# A nanobody against a gammaproteobacterial cell wall assembly protein

The starting design is a nanobody that sits against an acidic face of its target, a cell wall assembly protein from Gammaproteobacteria. All structures and binding outcomes here are computer predictions, not measurements.

Target: MDDIIDAEEQILLSLDPEFRQFLLRVSDVVCGSIEPVTVADVNSHTYLPEVAAMAWSLGVSRELIPVCEYQGGYYCADEVGEVVYWKDGEASDEEPWADVWQWAEGVWLDS

Starting nanobody: DVQLQASGGGSVQAGGSLRLSCVASQNISFFKYNGWYRQVPGSQRERVALITDGKPNYAGSVEGRFTISRDNAKNSIYLQMNNLKPEDSAVYYCRAISSQLYWGQGTQVTVSS

Co-folded model of the target and the binder:
């Protein structure tokens, strides 16, 4: 989908396959109290490249791609597709989620 | 900066054992968590084992056969691999995460039937 490619070109990173499918399949789903990033609306406050720029400026490592802002930190997908929580310039010591779908079941749907 | 040096790979027959080592250039108590990942050509790296604050977690395909551990005195993270199978053949990478993400260079494990 061209929206995925446009986002990847802006951030200079590739999305893992599960994160790509997540963004394509649930871009219009409203669930819980938190909002995952989108690639479908460049004007959204959750537009992935804009959220990534903010997250990186706040100390999230540059190779991480935010999935969702949460409580002043960010859940981020890494280059192997695992989702780690990052706050105050460092990773959380909680176990990473195996992929964005596991994160969605454990965090997003319960928010 | 932080360097991770992985070693201990090699060739072994099915049913055999290998122990991978990953030596860090800094005190490993600095890391939030450590892991071992593996990659076969044409696939993404997949997690094999993770250890956070002494609590290990394993991929289902290796549970009961592999053990991850840390030795703070030697600044090392280990993966003990027992009862190896041909499907365990891959390049294995150690990983550390703190305020940045670090990868070691790969070490090849080849298991022949």
């Amino acid at each position: 989908m061209d929206d995925i490619i446009d986002a990847e070109e802006q951030i200079l990173l590739s999305l893992d396959p599960e994160f790509r499918q997540f963004l394509l399949r649930v871009s219009d789903v409203v669930c819980g109290s938190i909002e995952p990033v989108t690639v479908a609306d460049v004007n959204s406050h959750t537009y992935l490249p804009e959220v990534a720029a903010m997250a990186w400026s706040l100390g999230v490592s540059r190779e991480l791609i935010p999935v969702c802002e949460y409580q002043g930190g960010y859940y981020c997908a890494d280059e192997v597709g695992e989702v780690v929580y990052w706050k105050d310039g460092e990773a959380s010591d909680e176990e990473p989620w195996a992929d964005v779908w596991q994160w969605a079941e454990g965090v997003w749907l319960d928010s | 900066d932080v360097q991770l040096q992985a070693s201990g790979g090699g060739s072994v027959q099915a049913g055999g054992s290998l122990r991978l080592s990953c030596v860090a250039s800094q005190n490993i108590s600095f890391f939030k968590y450590n892991g071992w990942y593996r990659q076969v050509p044409g696939s993404q790296r997949e997690r094999v084992a993770l250890i956070t604050d002494g609590k290990p977690n394993y991929a289902g395909s290796v549970e009961g056969r592999f053990t991850i551990s840390r030795d703070n005195a030697k600044n090392s993270i280990y993966l003990q691999m027992n009862n190896l199978k041909p499907e365990d053949s891959a390049v294995y990478y150690c990983r550390a995460i703190s305020s940045q993400l670090y990868w070691g260079q790969g070490t090849q494990v080849t298991v022949s039937s």

Residues are numbered sequentially along each chain, without an antibody numbering scheme. The nanobody's K32, R47 and R95 form salt bridges with the target's E90, E82 and D78, respectively. CDR1 also rests on target P96, CDR2 meets E95 and P96, and CDR3 reaches E63, L64, W86 and A91. Framework residues Y37 and W103 hydrogen-bond to target E82 and E79.

Every edit is in the nanobody. Each mutant is built on and compared with the reference, the best design so far.

1. What does S98M do in CDR3, where the serine's backbone hydrogen-bonds to that of target A91? Prediction: It greatly diminishes binding, and the model finds no reliable placement for the nanobody. Methionine has the same backbone groups, so its longer side chain may be disturbing the loop.

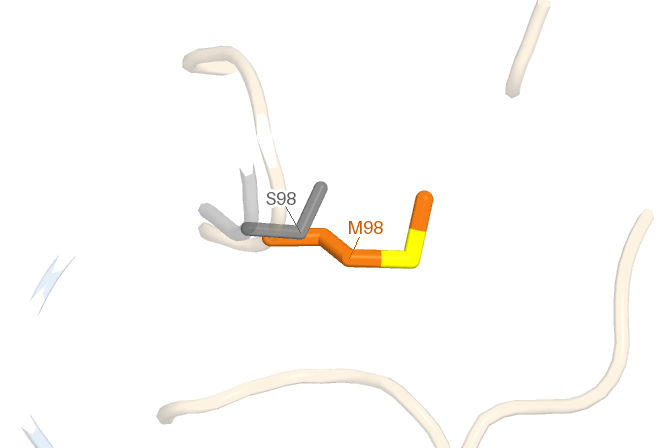
S98M is shown with no target residue close enough to draw; in the close-ups, old side chains are gray, new ones orange and target residues blue. In every panel, a dashed line is a polar contact in that particular model; the text follows the consensus of the predictions, so the two can differ.

2. How does T52R/S99T fare, given that T52 in CDR2 only grazes target D93 and S99 in CDR3 brushes W86, G89 and E90? Prediction: The pair is expected to hurt badly, leaving no trustworthy arrangement of the complex. Arginine may be too large here despite its complementary charge, but the two edits cannot be separated.

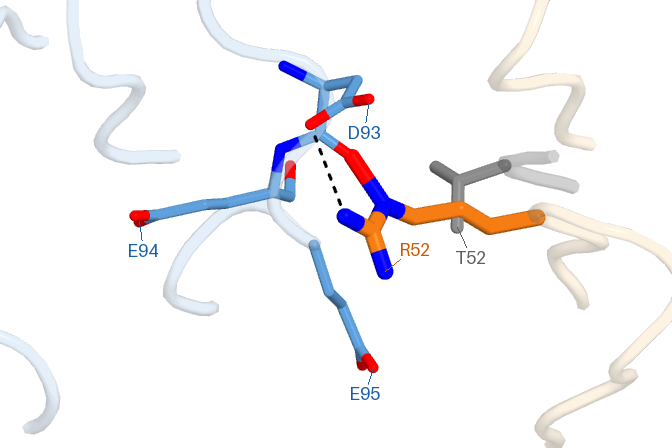
T52R is shown with target D93, E94 and E95.

3. What follows from R95N, at the CDR3 arginine that pairs with target D78? Prediction: The complex is strongly destabilized, and its geometry becomes uncertain. Asparagine is shorter and neutral, so the loss of the salt bridge is the likely cause.

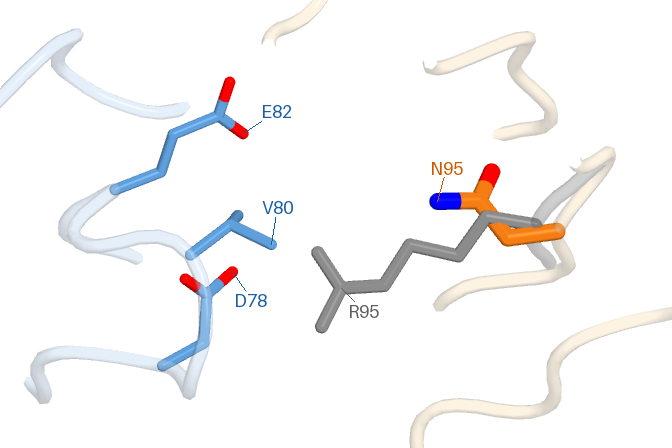
R95N, overlaid on the earlier design's pose, is shown with target D78, V80 and E82.

4. What about N57S/I97V, where N57 in CDR2 hydrogen-bonds to and lies against target E95, and I97 in CDR3 rests on W86? Prediction: This mutant is far superior by the score and becomes the reference. S57 keeps the hydrogen bond without the packing, and V97 still meets W86. Smaller side chains may let the surfaces settle together, though neither edit can be credited alone.

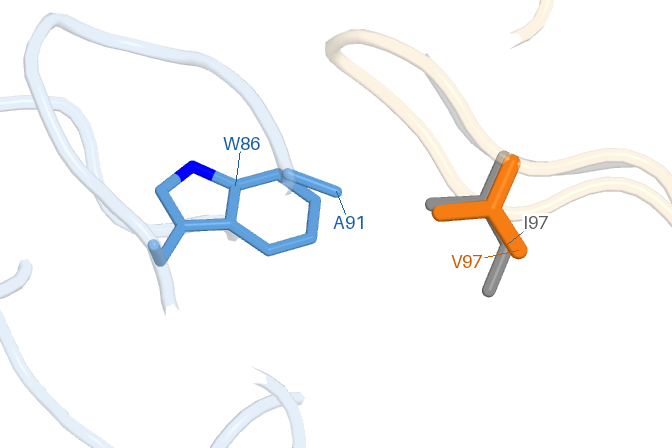
I97V is shown with target W86 and A91.

5. What happens with S98Q/L101I in CDR3, where S98 bonds to the backbone of target A91 and L101 nestles against E63, L64 and W86? Prediction: Binding is diminished. Q98 retains the backbone bond, but I101 lies against D78 instead of leucine's partners. Leaving that partly hydrophobic patch could be costly, as could the larger residue at 98.

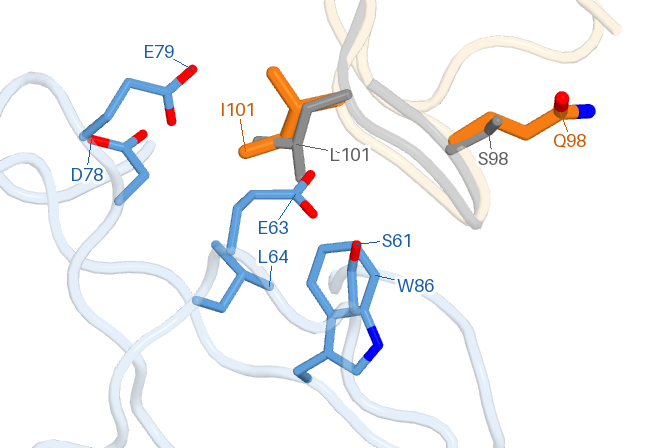
L101I and S98Q are shown with target S61, E63, L64, D78, E79 and W86.

6. How does T52R/S57Q compare, with T52 now resting on target E94 and S57 hydrogen-bonded to E95? Prediction: This mutant is much less likely to bind, by the model, which cannot dock it with confidence. Both edits lengthen CDR2 side chains, and either might crowd the target's loop.

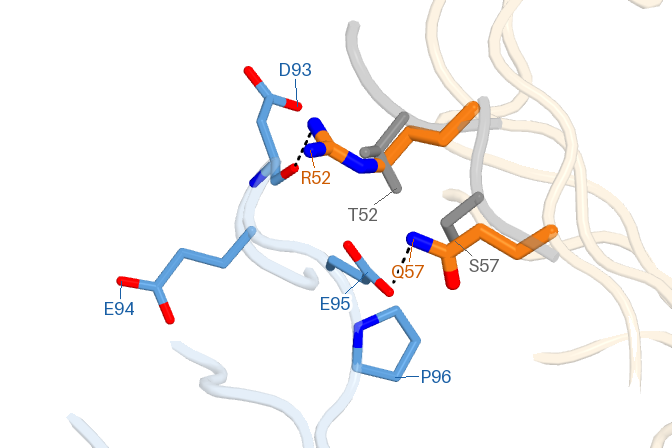
T52R and S57Q are shown with target D93, E94, E95 and P96.

7. What is the effect of Q100P, at a CDR3 residue that only skims target S61 and W86? Prediction: It sharply destabilizes the complex. Proline skims the same residues, but the nanobody's V97 loses its packing on W86, and S98 its backbone bond to A91. Proline's constrained backbone probably reshapes the loop.

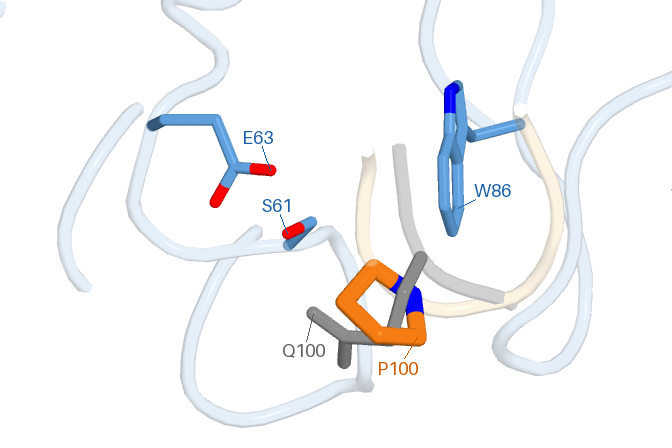
Q100P is shown with target S61, E63 and W86.

8. What does R95S do, now that the arginine forms salt bridges with target D78, E79 and E82? Prediction: The mutant is far inferior by the score, with no dependable binding mode. Like asparagine, serine presumably leaves this acidic cluster without a countercharge.

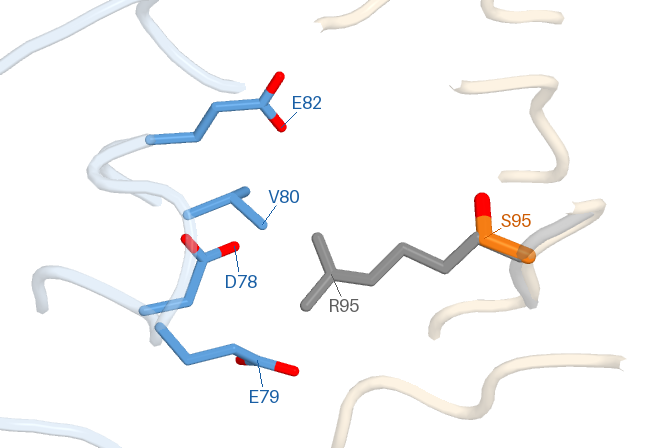
R95S, overlaid on the earlier design's pose, is shown with target D78, E79, V80 and E82.

9. And Q100F, which puts an aromatic ring where glutamine lightly touches target S61 and W86? Prediction: Binding is essentially unchanged, and the reference stays. F100 merely grazes W86, while the nanobody's S99 gains a hydrogen bond to the backbone of G89. Alongside proline, this suggests that backbone shape matters more here than side-chain contact.

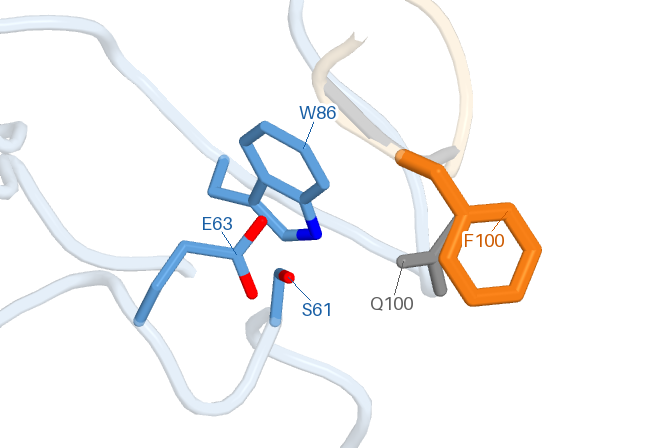
Q100F is shown with target S61, E63 and W86.

10. What comes of R95W, placing tryptophan where arginine engages target D78, E79 and E82? Prediction: It is expected to hurt severely, and no convincing complex emerges. Small and large neutral replacements fare alike, which points to arginine's charge and reach as the important features.

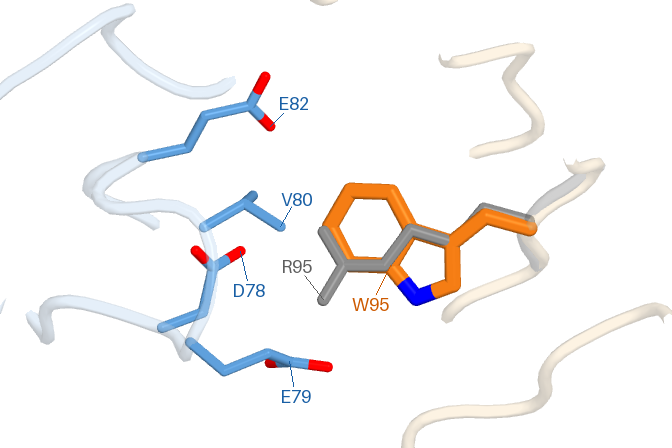
R95W, overlaid on the earlier design's pose, is shown with target D78, E79, V80 and E82.

11. How does Y33F/T52R perform, when Y33 in CDR1 lies against target V84 and P96, and T52 against E94? Prediction: Binding drops steeply, and the nanobody's position is unresolved. Every mutant containing T52R has behaved this way, making it the main suspect, though it never appears alone. The effect of removing tyrosine's hydroxyl remains unknown.

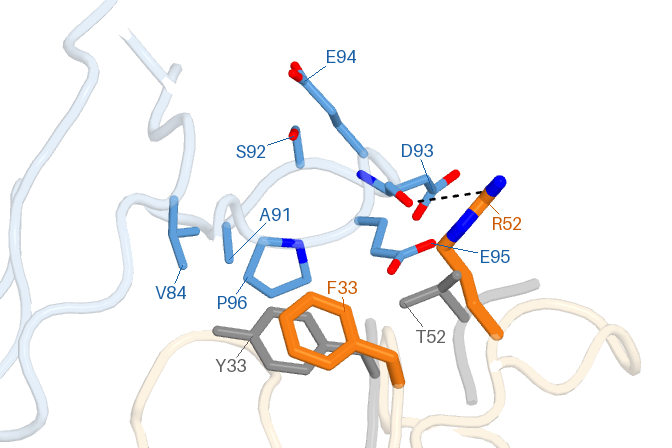
Y33F and T52R are shown with target V84, A91, S92, D93, E94, E95 and P96.

12. What does D53S change in CDR2, where the aspartate sits near the similarly charged target D93? Prediction: It boosts binding, and this mutant becomes the reference. S53 hydrogen-bonds to D93, so the gain probably comes from exchanging repulsion for a favorable polar contact.

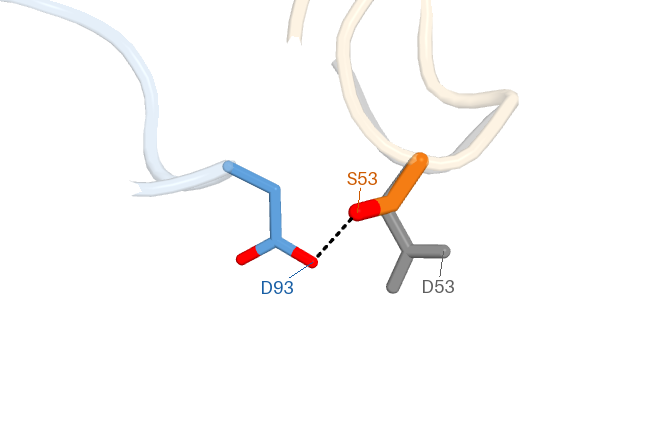
D53S is shown with target D93.

13. What about S57K, at the serine that hydrogen-bonds to target E95? Prediction: The mutant is inferior by the score. K57 lies against E95 and forms a salt bridge with it, but the nanobody's T52 loses its own packing on E95. The long lysine may disrupt a close fit that the new charge pair cannot make up for.

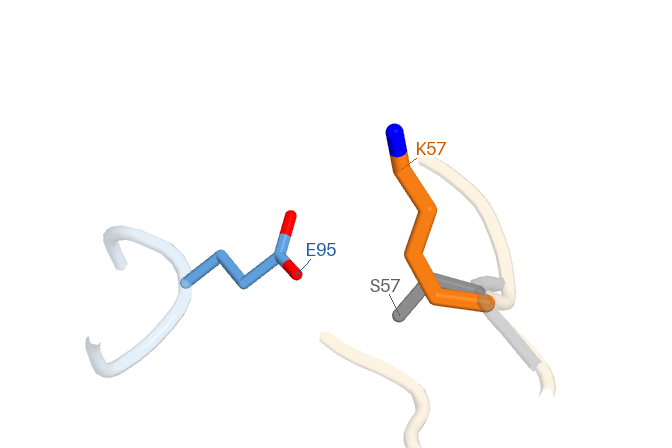
S57K is shown with target E95.

14. How does S57T/S99T fare, with S57 bonded to target E95 and S99 just brushing S61, W86, G89 and E90? Prediction: It is about level by the score, so the reference is retained. T57 keeps the hydrogen bond and adds packing on E95, while T99 brushes the same neighbors. The extra methyl groups seem tolerated together, adding to the suspicion that T52R caused mutant 2's decline.

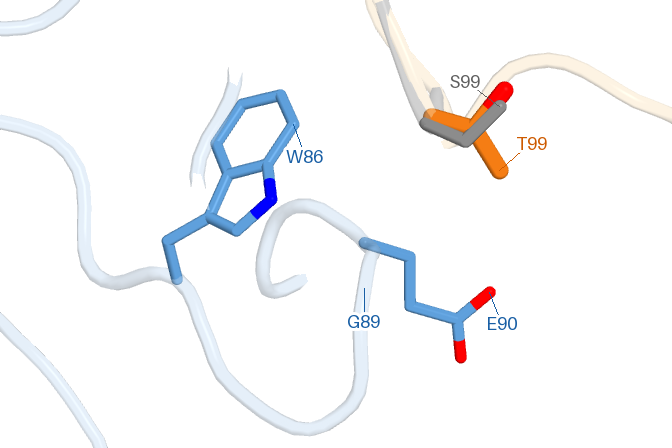
S99T is shown with target W86, G89 and E90.

15. What is the result of T52E, where the threonine now rests against target E95? Prediction: The complex is heavily destabilized, with no credible placement of the nanobody. Glutamate would bring negative charge toward D93, E94 and E95. Since the arginine mutants also fare poorly, length may be a problem as well as charge.

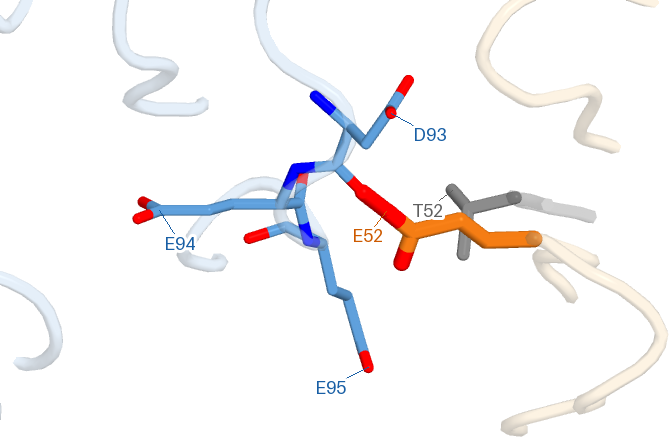
T52E is shown with target D93, E94 and E95.

16. What does S98G do at the residue whose backbone pairs with target A91? Prediction: It is expected to help, and this mutant becomes the reference. G98 keeps the same hydrogen bond, so the contacts do not explain the gain. Glycine may let the loop adopt its bound shape more easily, consistent with the poorer results for mutants carrying methionine or glutamine here.

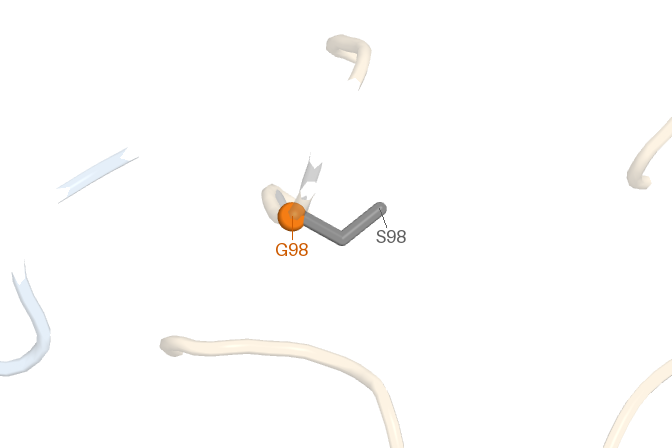
S98G is shown with no target residue close enough to draw.

17. What happens with S99L, where serine makes only glancing contact with target W86, G89 and E90? Prediction: The mutant is less likely to bind, by the model. L99 lies against E90, and the nanobody's Q100 gains a hydrogen bond to S61. These added contacts do not account for the decline, though a bulky hydrophobic group may be a poor neighbor for glutamate.

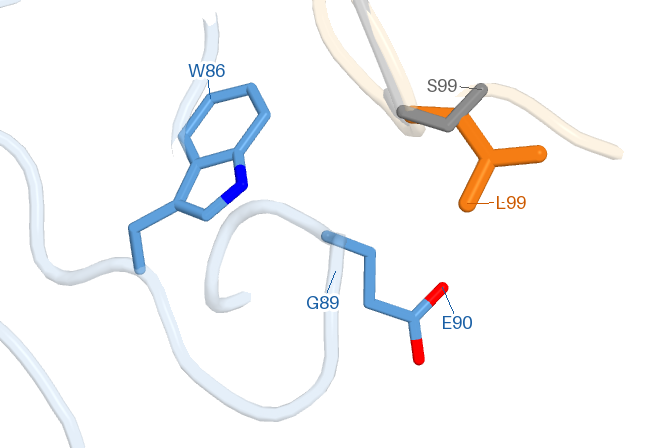
S99L is shown with target W86, G89 and E90.

The best design overall is mutant 16, carrying D53S/N57S/I97V/S98G. It is far superior to the start by the score, and the model is moderately confident in its interface.

Final nanobody: DVQLQASGGGSVQAGGSLRLSCVASQNISFFKYNGWYRQVPGSQRERVALITSGKPSYAGSVEGRFTISRDNAKNSIYLQMNNLKPEDSAVYYCRAVGSQLYWGQGTQVTVSS

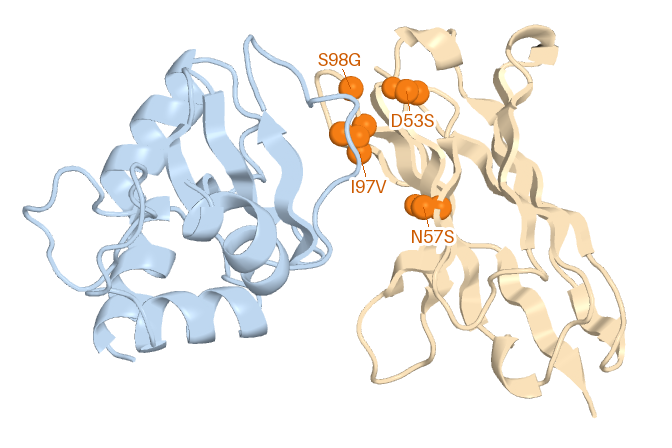
The final complex is shown with the target in pale blue, the nanobody in pale orange and the side chains that differ from the start as orange spheres.

What does this target want from a binder? The predictions favor well-placed positive charge, above all the nanobody's R95, which pairs with target D78 and E82 in the final design. K32 also pairs with target E90, and R47 with E82 and E95. Nanobody Y33 and L50 cover target P96, V97 and L101 lie against W86, and Y37 and W103 hydrogen-bond to E82 and E79. Of these supporting positions, only 33, 97 and 101 are edited, and never alone.

Along the target's loop from A91 to E95, the predictions favor small binder residues: threonine at 52, serine at 53, serine or threonine at 57, and glycine at 98, with its backbone bonded to A91. They disfavor neutral replacements for R95, acidic residues at 52 or 53, long side chains at 52, 57 or 98, leucine at 99 and proline at 100. Even on this acidic surface, added positive charge is not enough to improve predicted binding, and the side chain apparently has to fit as well.